Interviewer: The target is a polysaccharide deacetylase family protein: MKFFWSFLLLSVTVWADAHIFIYHRFNDDRYPSTNTSLQELRYEFEYFKRNGYEVVPLEKLVQALRAKETIPDNWVVLTIDDNYKSFYRHGLALFKEYGYAFTMFVYVDATEQKYGDYMSWDELKELAKYGSLAFHSMHHPHMTELSDDALKKDFDEGLALFEKRLGIKPRYFSYPFGEFSPRVKAIAESYGFEAILNQNMGAVASFSDPLDLDRSALVGKSDLNAFLKYKALEATWIEPQYLLKDAKVGTLHVKANTSATKGGLYISGFGYQELELQEGVFQANITKILTKERTRLIVSVGNKISTKLLVKDNYGTK

The starting minibinder is: MRRRRRFTRRERRQRRKDFETDEDAFELAFEAMELLGQESGNYKKYEKLPEKFLKAFKEWLKRRRR

Folding the sequences together gives this model.
Amino acid sequence: MKFFWSFLLLSVTVWADAHIFIYHRFNDDRYPSTNTSLQELRYEFEYFKRNGYEVVPLEKLVQALRAKETIPDNWVVLTIDDNYKSFYRHGLALFKEYGYAFTMFVYVDATEQKYGDYMSWDELKELAKYGSLAFHSMHHPHMTELSDDALKKDFDEGLALFEKRLGIKPRYFSYPFGEFSPRVKAIAESYGFEAILNQNMGAVASFSDPLDLDRSALVGKSDLNAFLKYKALEATWIEPQYLLKDAKVGTLHVKANTSATKGGLYISGFGYQELELQEGVFQANITKILTKERTRLIVSVGNKISTKLLVKDNYGTK
Amino acid sequence: MRRRRRFTRRERRQRRKDFETDEDAFELAFEAMELLGQESGNYKKYEKLPEKFLKAFKEWLKRRRR
């Protein structure tokens, strides 16, 4: 009796929160950073299976979030960006073998122009028998560089062509390059998507905003187990909202739901620093000059994280 | 060589976009490794991952014109 009880305790997997992952290319080593080999993909699927994760359709997660239901900690959602033909040729068979749902975020013009690395409309229609199709822009632009009119034109044309070719209205959107500002986000939201996904690493919990869902990219040698250990930090980002014109962050002001007196701040390219918290508030002046096109500020308390993306917006609120 | 087509301006823009997407994915992986290396407390497991990733990126740069 004692040995049986002790053995059961050692075998328990501890799940953190739900997670959404991103894939791009499959078995295509010309693009090593967006590529997942079939061996890597099988390892990841076996990891989910062996550790009691449940791969669910994005629709199920979004429905639970919008209904304010409890989000099971063992849920995993798999998404693929950019409708690369390598998914159809190599990746799809493994998803079918495991019975794993997926959502493809469709870069519309790549298929319409018949670019050779991308799926055709007929291949996308076949894909829809096994997963769902969602919107990833018309032209895959850097959206923060577009005027409001140009941005709306991309949405209008892309959504119209998506519906014309596929016979459905997409319920979900993800940002090309994961690039957005408050202006771009507001315009995307005005199109009435049921969910909008970013590419900021993290997790999903019951308080997560269905219009700003974190996704962790599985790219080459990613450590899947490490991603699965993160939880979502419930936080309100007061500042920053936009990247300053001199490439500075300025004031950091984040209110988090925590009683912790210490937390962390990670800045892309500058690493991690510890901050003292009062009543869950991250407060600092950040004087670093940012050099990256996309900068993520990640605040943390233990394994709970929350992210703000900073990208120069050519048409910000000025 | 006779069947080799010149790329249109649209096709050249798309090829640049494919490169940008792969570079973005590299940056995501690099940021994740930096965060994991600094927060995990398992520094030896992660201390060489950024260097290995940088080496792979340099090799990819040599090949991107293929």

Every structure and binding effect discussed here is computed, not measured.

The first mutant of the binder is Q14N/K17E/E34D. Q14 hydrogen-bonds to target Y107 and Y118, K17 to the backbone of target H139 and H140, and E34 to target Y266. True or false: it is predicted to bind less tightly than the start.

Designer: True, far less tightly. No reliable bound arrangement emerges. Shortening two side chains and reversing a charge may break those hydrogen bonds. The start remains the working design.

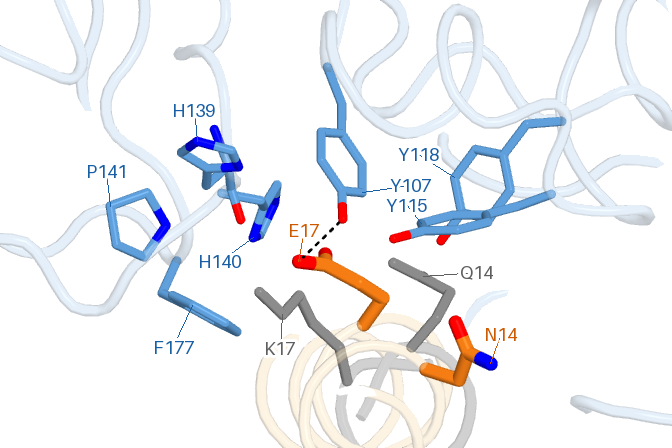
K17E and Q14N near target Y107, Y118 and H140, with old side chains gray, new ones orange and target residues blue. The close-ups each come from a single predicted structure, whose polar contacts are dashed; a bond that most other predictions lack is treated as absent in the text.

Interviewer: Consider R10Y/E20G/L35V. R10 forms a salt bridge with target D109, E20 hydrogen-bonds to target H142, and L35 rests against target M201 and Y266. Does it raise, lower or preserve predicted binding?

Designer: It lowers it sharply, leaving the binder's placement uncertain. Glycine may destabilize the first helix, while tyrosine cannot keep the salt bridge and valine has less reach.

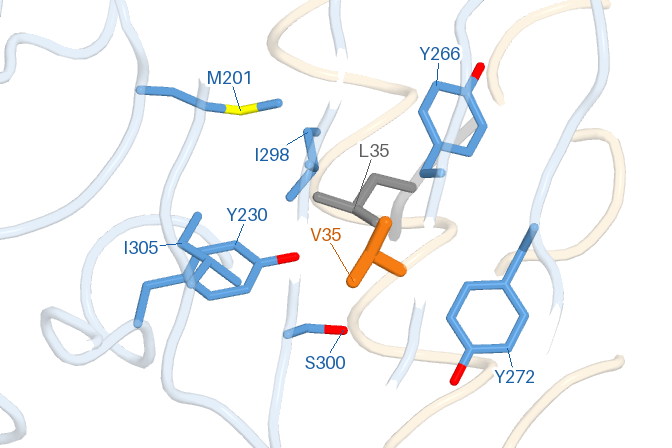
L35V among target M201, Y230 and Y266.

Interviewer: L35F/E51K changes that same leucine, plus a second-helix glutamate with no lasting target contact. Is predicted binding preserved?

Designer: Preserved and improved, so this becomes the working design. F35 keeps target M201 and Y266 and also reaches Y230, I298 and I305. The ring probably fills this hydrophobic pocket better, though E51K may contribute.

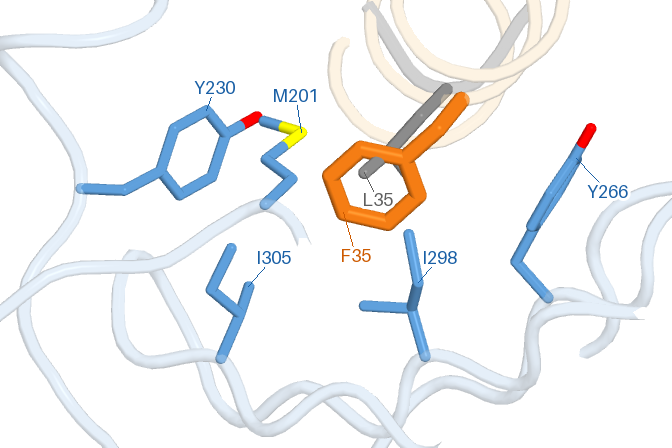
L35F with target M201, Y230, Y266, I298 and I305.

Interviewer: What verdict would you give R10Q/A25I/F35D? R10 now touches target Q113 and Y115, A25 lies against target S33 and T34, and F35 occupies the pocket.

Designer: Unfavorable; predicted binding falls steeply, with no dependable bound structure. Burying aspartate among hydrophobic residues is probably costly, and isoleucine may crowd the target loop.

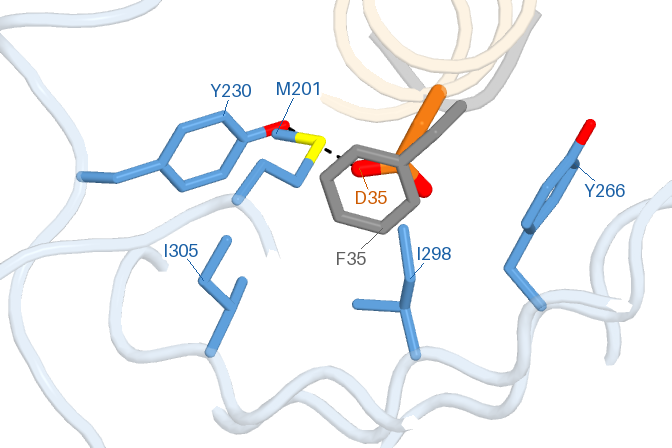
F35D among target M201, Y266 and I298.

Interviewer: How does F26V/L28I/R64E change affinity? L28 contacts target Q199, while F26 and R64 only graze target S33 and Y31, respectively.

Designer: It is predicted to lower it. I28 and V26 keep similar contacts and E64 has no persistent partner, so the contacts don't explain the drop.

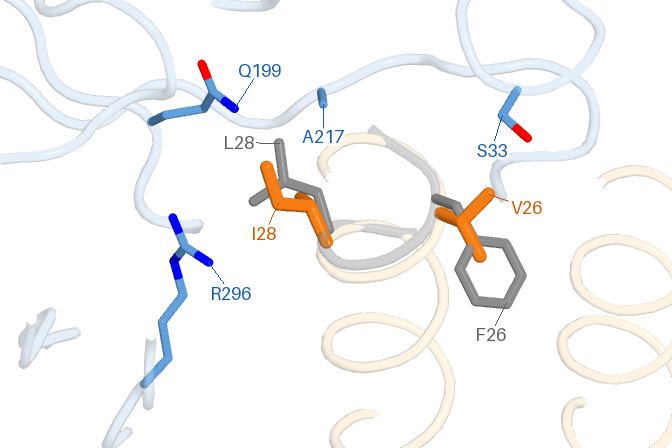
L28I and F26V near target S33 and Q199.

Interviewer: In R10T/E34I, the original arginine hydrogen-bonds to target Q113 and the glutamate to target Y266. True or false: modelled binding is weaker than the working design's.

Designer: True, it is weaker. T10 still touches target Y115, and I34 target Y266, but both hydrogen bonds disappear, as does binder E31's salt bridge with target R296. Those polar losses may be responsible.

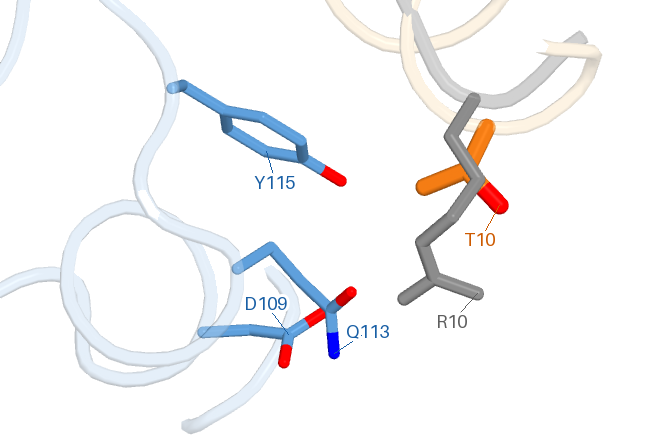
R10T beside target D109, Q113 and Y115.

Interviewer: Consider R10K/E39I. Besides that arginine, it replaces a glutamate that hydrogen-bonds to target Y230 and leans on Y272. Does predicted binding rise, fall or hold?

Designer: It roughly holds, and the working design stays. K10 keeps the hydrogen bond to target Q113, while I39 only brushes target S300 and G302. The glutamate's contacts seem dispensable here.

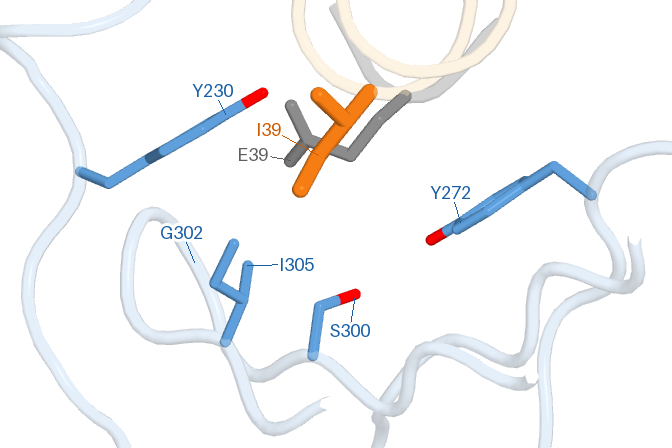
E39I near target Y230, Y272, S300 and G302.

Interviewer: Is predicted binding preserved in T21I/D22E? T21 sits loosely near target residues including H140 and F177, and D22 hydrogen-bonds to the target's S33 and T34 loop.

Designer: Preserved and improved, and both mutations carry forward. I21 settles against target H140 and F177. E22 keeps the loop's hydrogen bonds and adds one to the side chain of target S33. A closer fit at either site may outweigh the lost salt bridge between binder D18 and target R25.

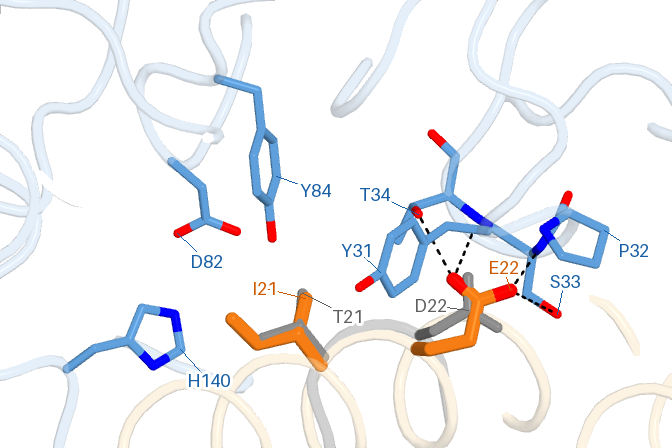
D22E and T21I with target S33, T34 and H140.

Interviewer: What is your verdict on Q14E/A29Q/E31D? Q14 hydrogen-bonds to target Y107 and Y118, A29 hardly reaches target V219, and E31 engages target S268 and R296.

Designer: Favorable; predicted binding goes up, and all three join the working design. E14 switches its hydrogen bonds to the backbone of target G116 and D117, despite the latter's negative charge. Q29 gains hydrogen bonds to target S222 and the A217 backbone. D31 keeps the salt bridge to target R296 and bonds to Y266. The newly engaged glutamine plausibly helps, but its share cannot be separated.

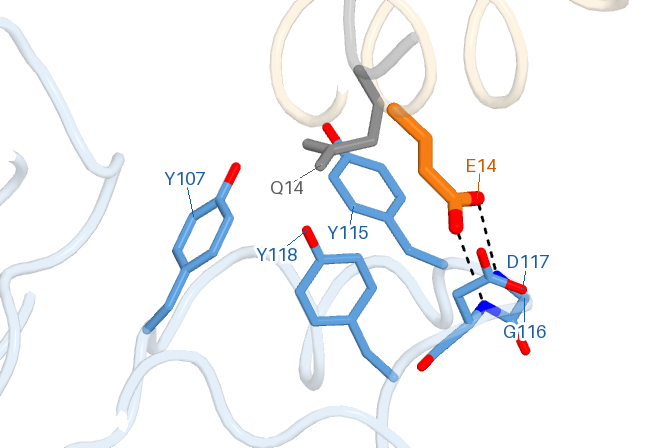
Q14E near target Y115, G116, D117 and Y118.

Interviewer: How does L28I/L49D change affinity? L28 now lies against target Q199, A217 and R296, and L49 skims target K221.

Designer: It is expected to lower it greatly. The binder docks differently, with I28 against target S33 and D49 lacking a stable partner. Isoleucine's branch near the backbone may fit poorly, or aspartate may disturb the second helix.

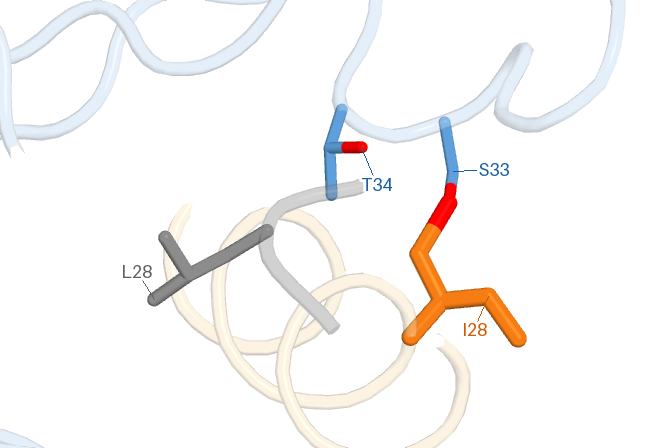
L28I near target S33 and T34, with the old binder overlaid on the new pose.

Interviewer: F26S/F35I/Y46R replaces a ring grazing target S33, the pocket phenylalanine, and a tyrosine hydrogen-bonded to target D223. True or false: it is predicted to bind less tightly than the working design.

Designer: True, by a wide margin. The binder shifts, I35 loses target Y230, Y272 and I305, and R46 fails to engage target D223. Binder Q29 also loses its hydrogen bonds. Removing the rings at 35 and 46 probably loosens the fit.

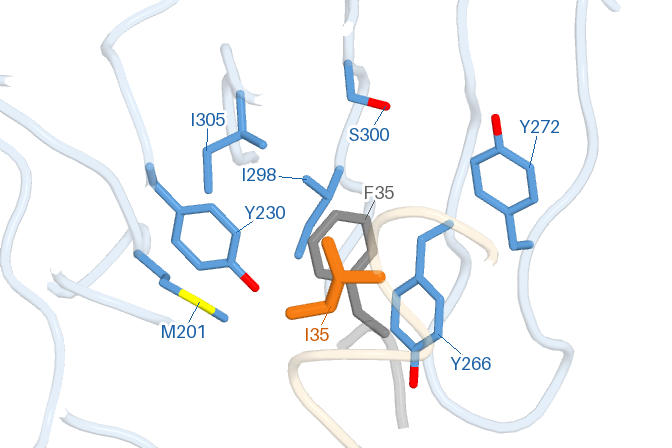
F35I among target M201, Y230, Y272 and I305.

Interviewer: Consider D24Y/L28Q/A56E. D24 forms a salt bridge with target R294 near the like-charged E179, L28 contacts target Q199, A217 and R296, and A56 just reaches target P32. Does it raise, lower or preserve predicted binding?

Designer: It roughly preserves it, and the mutations aren't kept. Y24 and Q28 both hydrogen-bond to target Q199, and E56 pairs with target K221. These gains may merely offset the lost salt bridge and leucine packing.

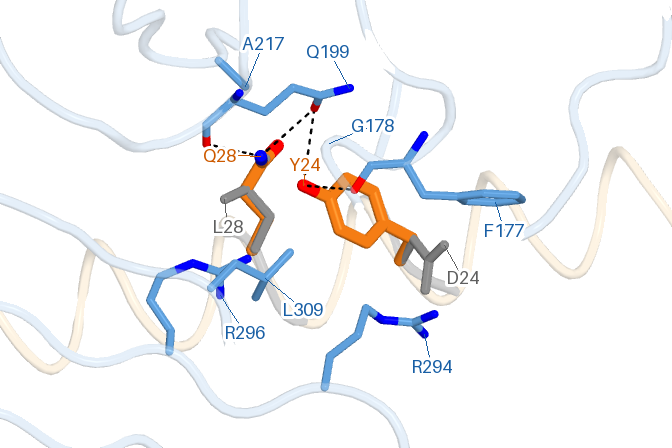
D24Y and L28Q with target F177, Q199, R294 and R296.

Interviewer: Is predicted binding preserved in I21P/F53M? I21 touches target H140, and F53 rests on target V219 and K221.

Designer: No, it is greatly reduced, and no convincing complex forms. Proline lacks the backbone hydrogen a helix needs, so it probably distorts the first helix, though losing the ring may also matter.

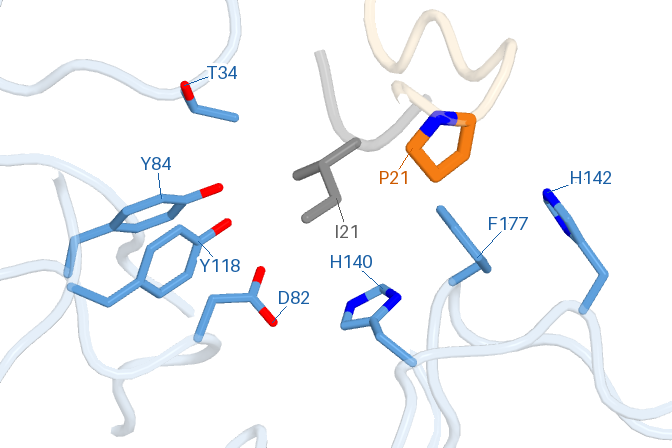
I21P near target H140 and F177, with the mutant overlaid on the earlier design's pose.

Interviewer: What verdict would you give E14N/F35L? E14 bonds to the backbone of target G116 and D117, and F35 spans the pocket.

Designer: Unfavorable; predicted binding goes down. N14 retains only target Y115, and L35 only target M201 and I298. Binder Q38 and E39 lose hydrogen bonds too. Both replacements may be too small for their sites.

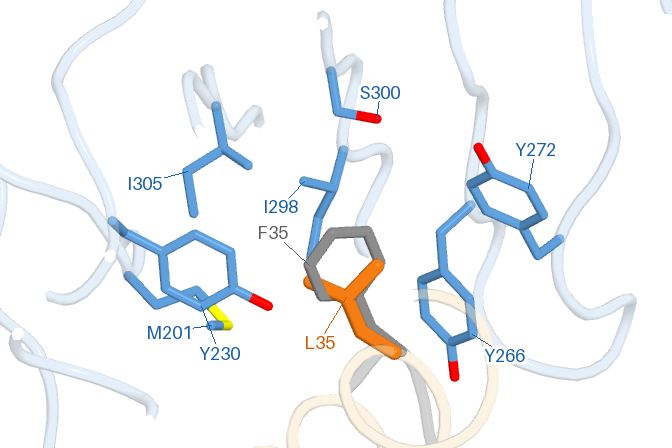
F35L among target M201, Y230, Y266 and I298.

Interviewer: Which design comes out best overall?

Designer: The one carrying Q14E/T21I/D22E/A29Q/E31D/L35F/E51K, with a confidently modelled interface and far better predicted binding than the start: MRRRRRFTRRERRERRKDFEIEEDAFELQFDAMEFLGQESGNYKKYEKLPKKFLKAFKEWLKRRRR

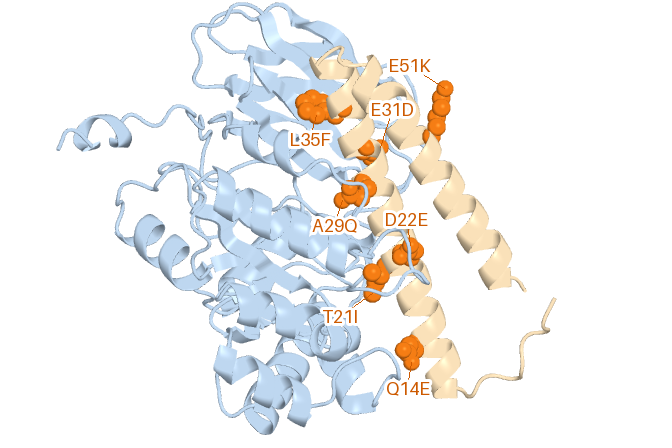
The final complex, with the target pale blue, the binder pale orange and side chains that differ from the start as orange spheres.

Interviewer: What does this target want from a binder?

Designer: The mutations come in groups, so individual preferences are inferences. The predictions favor a long first helix with phenylalanine at 35, filling the pocket around target M201, Y230 and I298, and isoleucine at 21 against target H140.

They also favor polar side chains long enough to reach the target's backbone: glutamate at 14 and 22, lysine at 17 and glutamine at 29. Binder acids at 18, 24 and 31 pair with target R25, R294 and R296, and glutamate at 34 bonds to target Y266. From the second helix, K45 and Y46 engage target D223, while F53 and W60 lay their rings against target loops.

Lysine at 10, tyrosine at 24, glutamine at 28 and isoleucine at 39 appear tolerated in their respective combinations. The predictions disfavor mutants with smaller or charged residues at 35, asparagine at 14, isoleucine at 28, or glycine or proline in the middle of the first helix.